# A minibinder on the helix and loops of SpoVG

The surface covered by this 69-residue minibinder lies on the septation protein SpoVG from the Parcubacteria group. It comprises one face of a helix, the acidic stretch that follows it, and a separate loop.

Target: MDIEKIEIKVKIIEEKKLKAIITINFGDFVIKGFRVAESEYPNERGDKLWITPPSYRDGSGRYHPIFFMPDKELWEQLKKKMWDEYYRQLNEYHKKRFDLTDDNIPIIN

Starting binder: QPEYERYPLPGRPDDATISLDFKDDRVHIQIRSNRRPSPPTRRYLAKSRGMSLEEIRRVADELARVFLQ

The two are predicted to dock like this:
Amino acid sequence: MDIEKIEIKVKIIEEKKLKAIITINFGDFVIKGFRVAESEYPNERGDKLWITPPSYRDGSGRYHPIFFMPDKELWEQLKKKMWDEYYRQLNEYHKKRFDLTDDNIPIIN
Amino acid sequence: QPEYERYPLPGRPDDATISLDFKDDRVHIQIRSNRRPSPPTRRYLAKSRGMSLEEIRRVADELARVFLQ
Repeated sequence: MDIEKIEIKVKIIEEKKLKAIITINFGDFVIKGFRVAESEYPNERGDKLWITPPSYRDGSGRYHPIFFMPDKELWEQLKKKMWDEYYRQLNEYHKKRFDLTDDNIPIIN
Repeated sequence: QPEYERYPLPGRPDDATISLDFKDDRVHIQIRSNRRPSPPTRRYLAKSRGMSLEEIRRVADELARVFLQ
């Protein structure tokens, strides 16, 4: 698997707990339903956000992940790509929605 | 009337401080990093008309998290 050829799509979500939905294109197949949501514990980037793999809901109402990557190094690289794209899209989302302008005005005390 | 607010980044209070300076229908958002060497500060001018204070804080917090990446 060539991690550099994987494409990450992030859709920013305006909800209190759910922050984004992520789709991963592996080339020959696509996996949808990765989620970025608020968490009690900080992630590797220092924020209280967590990526949850896609899951199914069983007859008793419990959720079970359907995606598992046994190679820890590949998984960490994939998560890095997902986090990088999340923050990039979050920045673009705010720029578009709120008419943001980078302001080089000196610091006001 | 202008209004000013300064608070630590929720969830990461040691990492950044956010300042909001309200003027007319805009807000000047300043994010000061306590941990990053350069640039230590990022500033934005954002439209604030029709936004609640809670919404403005949420945007500023998320911009701060982006800045700290």

All structures and binding outcomes here are computed, and none is measured experimentally.

At the start, the binder's helix lies against target L90, N91, H94 and F98. Its fourth strand makes backbone hydrogen bonds with target F98, T101 and D103, and one of its loops reaches target R45, G46 and D47. Each variant edits the binder and is compared with the working design, the best so far.

## The strand and the loop

R43->Y leaves predicted binding essentially unchanged. Like the arginine, the tyrosine lies against target D103 and keeps the backbone hydrogen bond to it, which needs no particular side chain. Added packing on target P106 brings no evident benefit, so R43 stays.

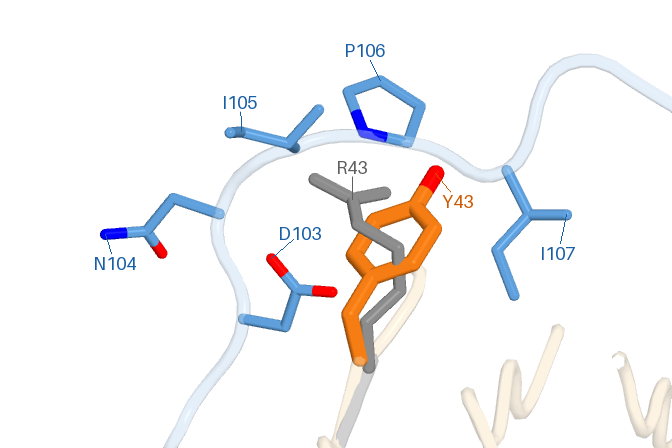
R43->Y near target D103 and P106, with the old side chain gray, the new one orange and target residues blue. Each close-up shows one of several predicted models, with close polar atoms joined by dashes; only those that persist from model to model count as bonds in the text.

With R12->E and H28->F together, the design is expected to be a much weaker binder. Binder R12 normally hydrogen-bonds to the backbone of target R45 and G46 and forms a salt bridge with D47, while binder H28, on the third strand, has no steady contact. The variant has no reliable placement, and this pair alone cannot tell us which edit is responsible.

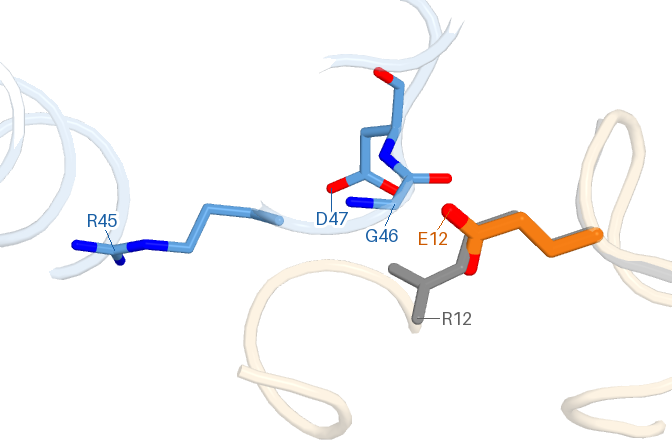
R12->E near target R45, G46 and D47, with the variant laid onto the earlier pose.

R12->E alone also has a large negative predicted effect. The binding mode again becomes uncertain, so this edit is sufficient for the loss. Glutamate cannot donate arginine's hydrogen bonds, and it would probably repel target D47.

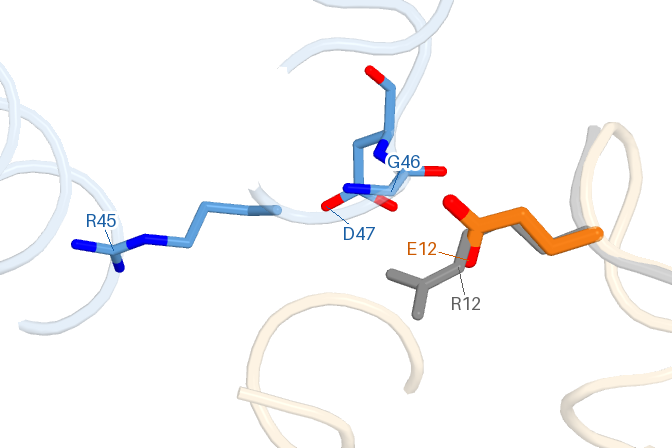
R12->E alone, superposed on the earlier pose beside target R45, G46 and D47.

## The paired helices

Combining E62->Q with V66->Y in the binder's helix has a strongly negative predicted effect. In the working design, E62 hydrogen-bonds to target H94 and rests against it and L90, while V66 touches target L90 and N91. No dependable pose emerges. The lost charge or the bulky ring could be responsible, and the two are not separated.

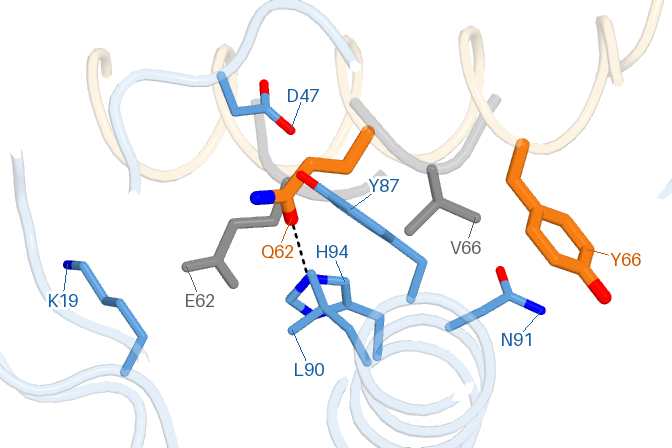
E62->Q and V66->Y near target Y87, L90, N91 and H94.

E62->R is expected to give a far weaker binder. It too leaves the complex poorly defined. Arginine cannot accept a hydrogen bond from target H94 as glutamate can, and its positive charge may be unwelcome near target K19.

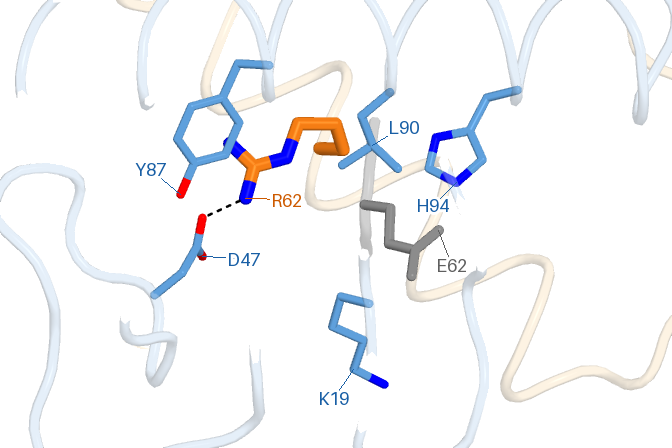
E62->R near target K19, L90 and H94.

For L63->I, the predicted effect is positive. Both isomers pack against target H94 and L100, while binder V59 and E62 lose their packing on H94. Isoleucine branches closer to the backbone and may fit this spot better, though the contacts do not show why. I63 enters the working design.

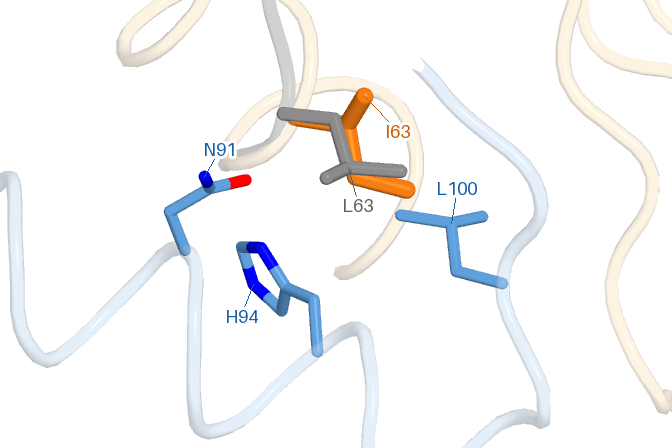
L63->I near target N91, H94 and L100.

## The fourth strand and the loops

Y44->F is predicted to be neutral. Removing the hydroxyl preserves packing on target L100 but loses the contact with D102, and a salt bridge appears between binder E62 and target K19. The ring seems to do the useful work here. Y44 is retained.

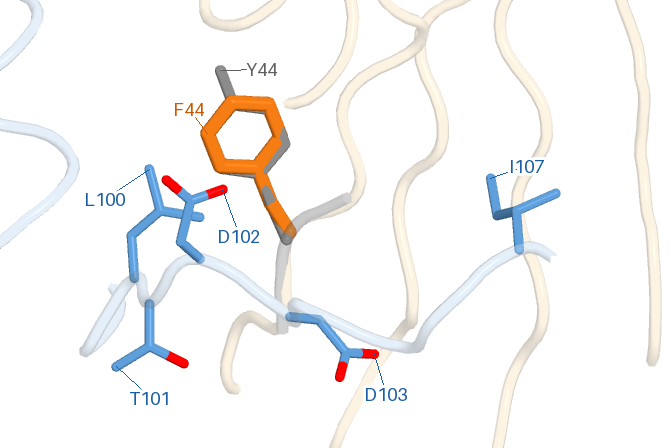
Y44->F near target L100 and D102.

After A46->E, we expect a much weaker binder. The alanine only grazes target F98 and L100, and the glutamate variant has no well-defined pose. A larger, charged side chain probably fits badly beside these hydrophobic residues, with acidic target D99 also nearby.

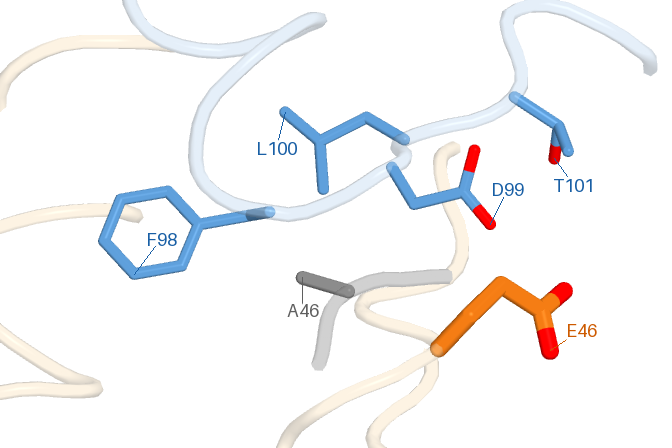
A46->E near target F98, D99 and L100.

R12->Q has a large negative predicted effect. Arginine's hydrogen bond to the backbone of target R45 and its salt bridge with D47 give way to an uncertain binding mode. Since neutral glutamine fares badly too, repulsion cannot be the whole story for glutamate. This position likely needs arginine's charge and reach.

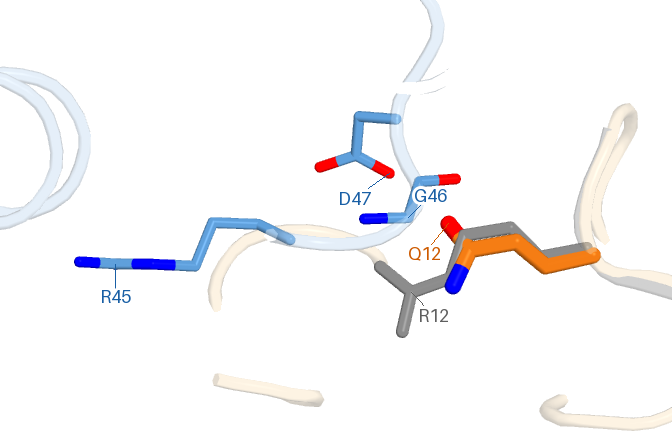
R12->Q overlaid on the earlier pose near target R45, G46 and D47.

The R42->K variant is expected to be a stronger binder. Arginine at this strand position only brushes target N104, whereas lysine lies against D102. The slimmer side chain may bring its positive charge to that aspartate more easily. K42 is carried forward.

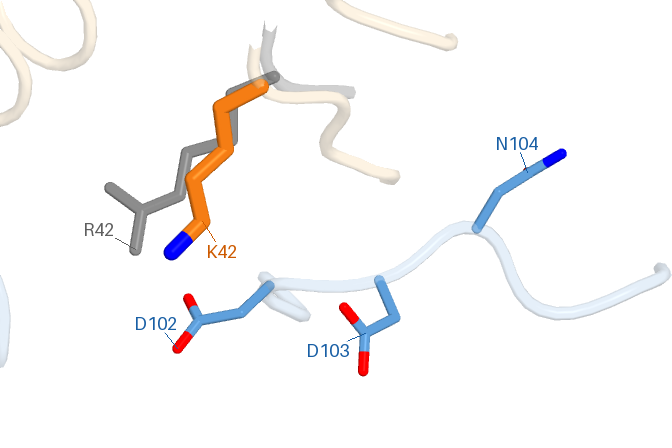
R42->K near target D102, D103 and N104.

Together, S38->E and P40->A have a positive predicted effect. Neither position, one in a loop and one early in the fourth strand, touches the target steadily before or after. Elsewhere, binder E62 gains packing on target L90 and is no longer close to the like charge of target E14. Replacing proline may let the strand settle differently, but the cause is unclear and neither edit is isolated. Both join the working design.

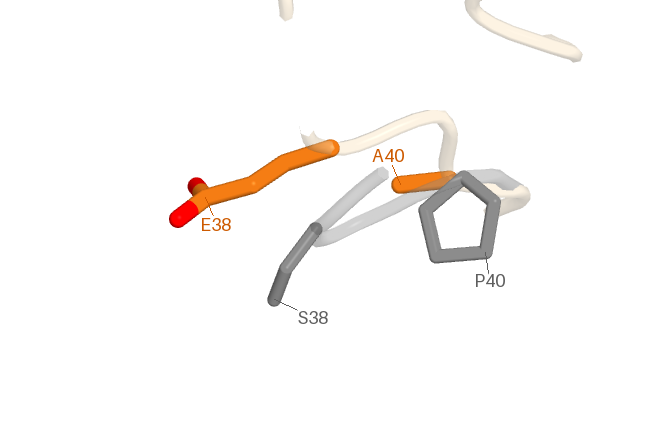
S38->E and P40->A, with the old binder laid onto the new pose and no target residue close enough to draw.

K42->W is expected to make a far weaker binder. In the working design, the lysine now forms a salt bridge with target D102, but tryptophan makes no steady contact. The pose shifts, breaking the backbone bonds from binder L45 to target T101 and from binder K47 to target F98. The lysine may therefore help hold the whole strand in place.

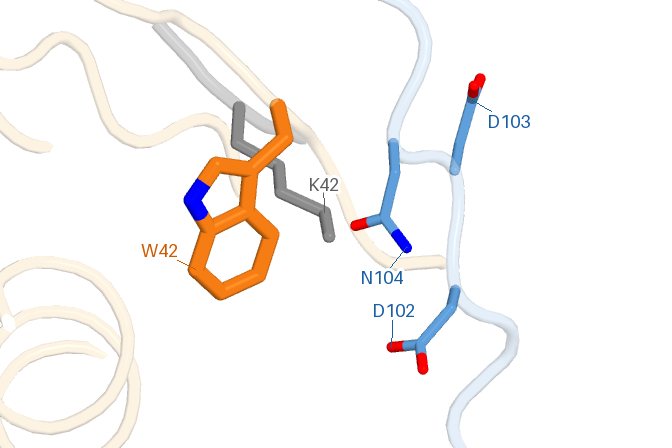
K42->W near target D102, D103 and N104.

## The supporting sheet and the contact face

The predicted effect of D25->G with V27->A is negative. These residues, in a loop and the third strand, have no steady target contact in either form. Yet binder R12 loses packing on target D47, and binder E62 leaves target L90 and nears E14, suggesting an indirect effect through the fold.

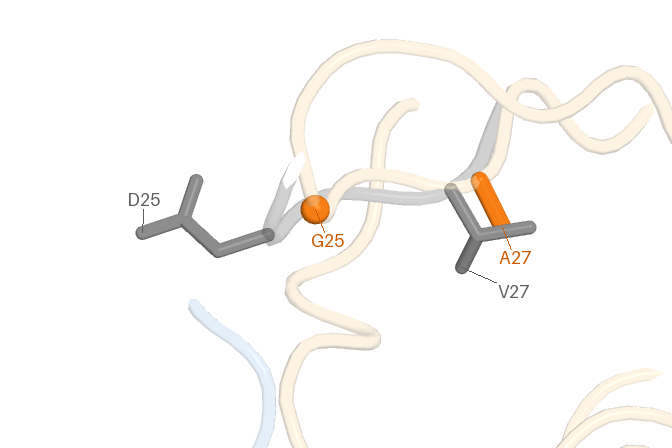
D25->G and V27->A, with no target residue close enough to draw.

V27->A by itself is also expected to give a weaker binder, so it could account for the pair's result. Target contacts offer no explanation. Valine favors strands more than alanine does and may support the binder's own structure.

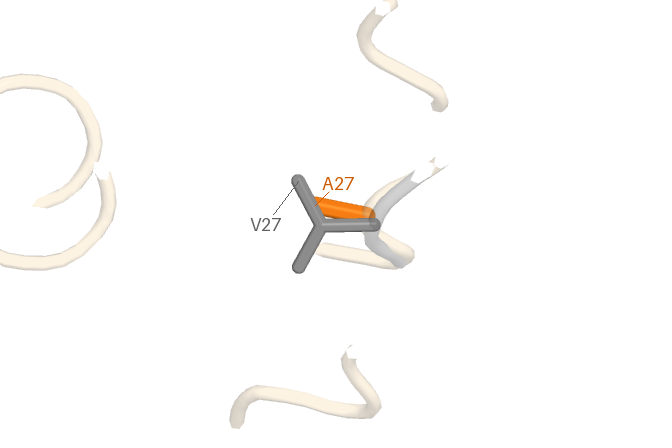
V27->A, with no target residue near enough to be shown.

H28->L makes no appreciable difference to predicted binding. The histidine's hydrogen bond to target D103, present in the working design, is exchanged for leucine packing on target I108. Binder R43 also loses its contacts with D103, while binder R26 gains a salt bridge with target D99. These changes may offset one another, and H28 stays.

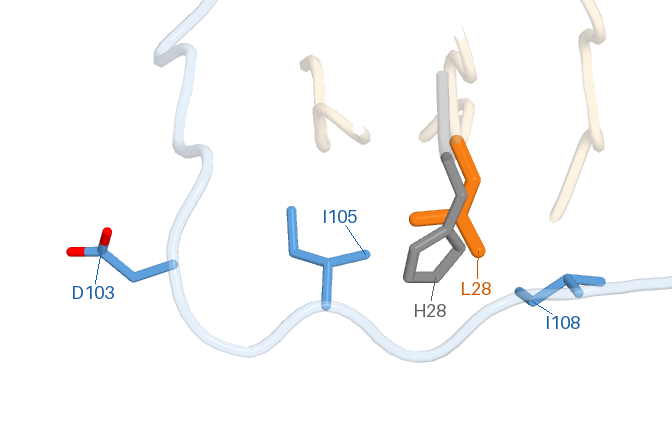
H28->L near target D103, I105 and I108.

K42->E with R43->F has a strongly negative predicted effect. The original pair engages target D102 through a salt bridge and D103 through the backbone, and the variant cannot be placed reliably. Since position 43 earlier tolerates tyrosine, charge reversal beside D102 is the likelier cause, though it is not tested alone.

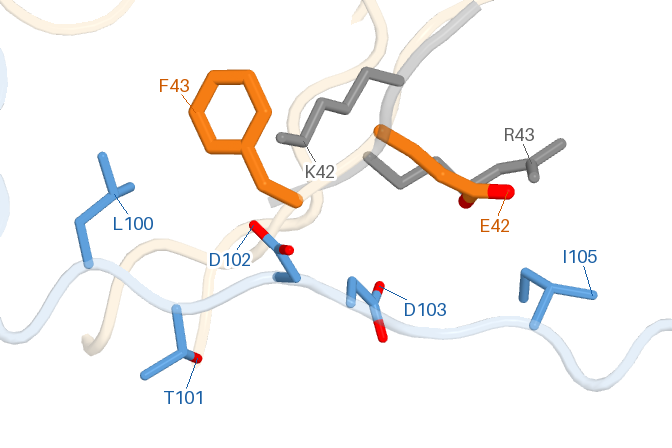
K42->E and R43->F laid onto the earlier pose near target D102 and D103.

With E3->P and D25->G, predicted binding stays about level. Neither the first-strand position nor the loop position contacts the target steadily, before or after. This fits the view that V27->A causes the earlier paired loss. The working design is unchanged.

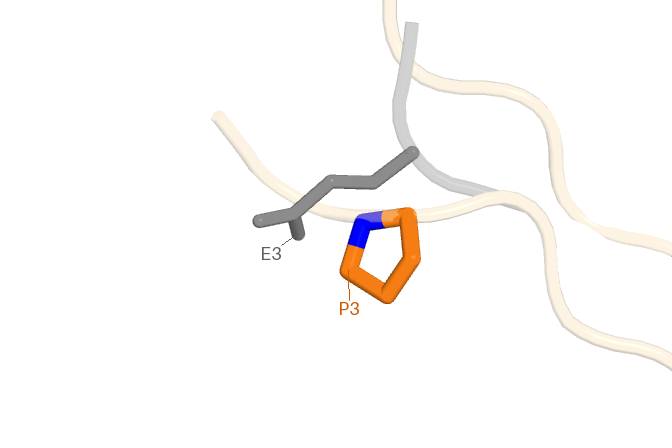
E3->P, with no target residue close enough to draw.

E62->N with I63->L is expected to yield a much weaker binder. Asparagine keeps the hydrogen bond to target H94 and the packing on L90, and adds a hydrogen bond to target E14. Leucine, however, loses isoleucine's packing on target L100 and only skims N91 and H94, while binder K47 loses its hold on target F98. Undoing the favorable isoleucine edit probably contributes, but the asparagine's share is unknown.

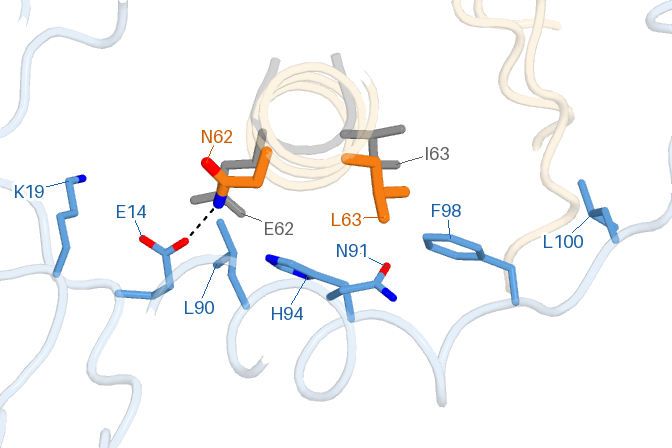
E62->N and I63->L near target E14, L90, H94 and L100.

## The interface as a whole

The best design carries S38->E, P40->A, R42->K and L63->I. It is expected to be a far stronger binder than the starting design, and its modelled interface is confident.

Final binder: QPEYERYPLPGRPDDATISLDFKDDRVHIQIRSNRRPEPATKRYLAKSRGMSLEEIRRVADEIARVFLQ

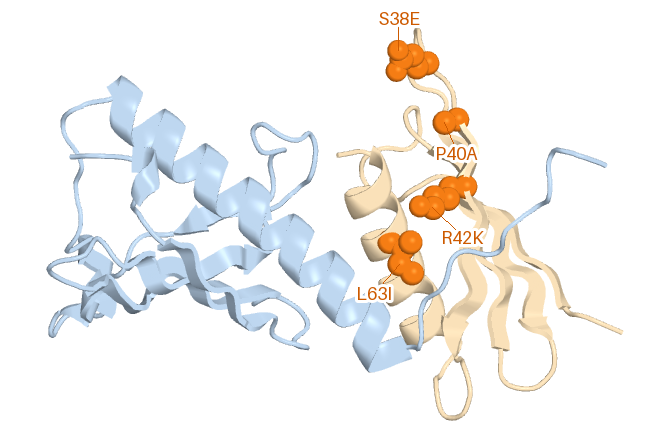
The final complex, with the target pale blue, the binder pale orange and side chains that differ from the start as orange spheres.

The predictions favor positive charge facing the target's aspartates: binder R12, accompanied by R65, at target D47, and binder K42 at target D102. They disfavor glutamate or glutamine at 12 and tryptophan at 42.

Along the fourth strand, they favor intact backbone pairing from binder L45 and K47 to target T101 and F98, an aromatic ring at 44 against target L100, and alanine over glutamate at 46. Binder positions 28 and 43 appear more tolerant.

On the binder's helix, the favored residues are glutamate at 62, hydrogen-bonded to target H94, and isoleucine at 63, against target H94 and L100, with V66 resting on target L90 and N91. Arginine at 62 is best avoided. Away from the contact face, the predictions favor keeping binder V27 and the E38 and A40 pair.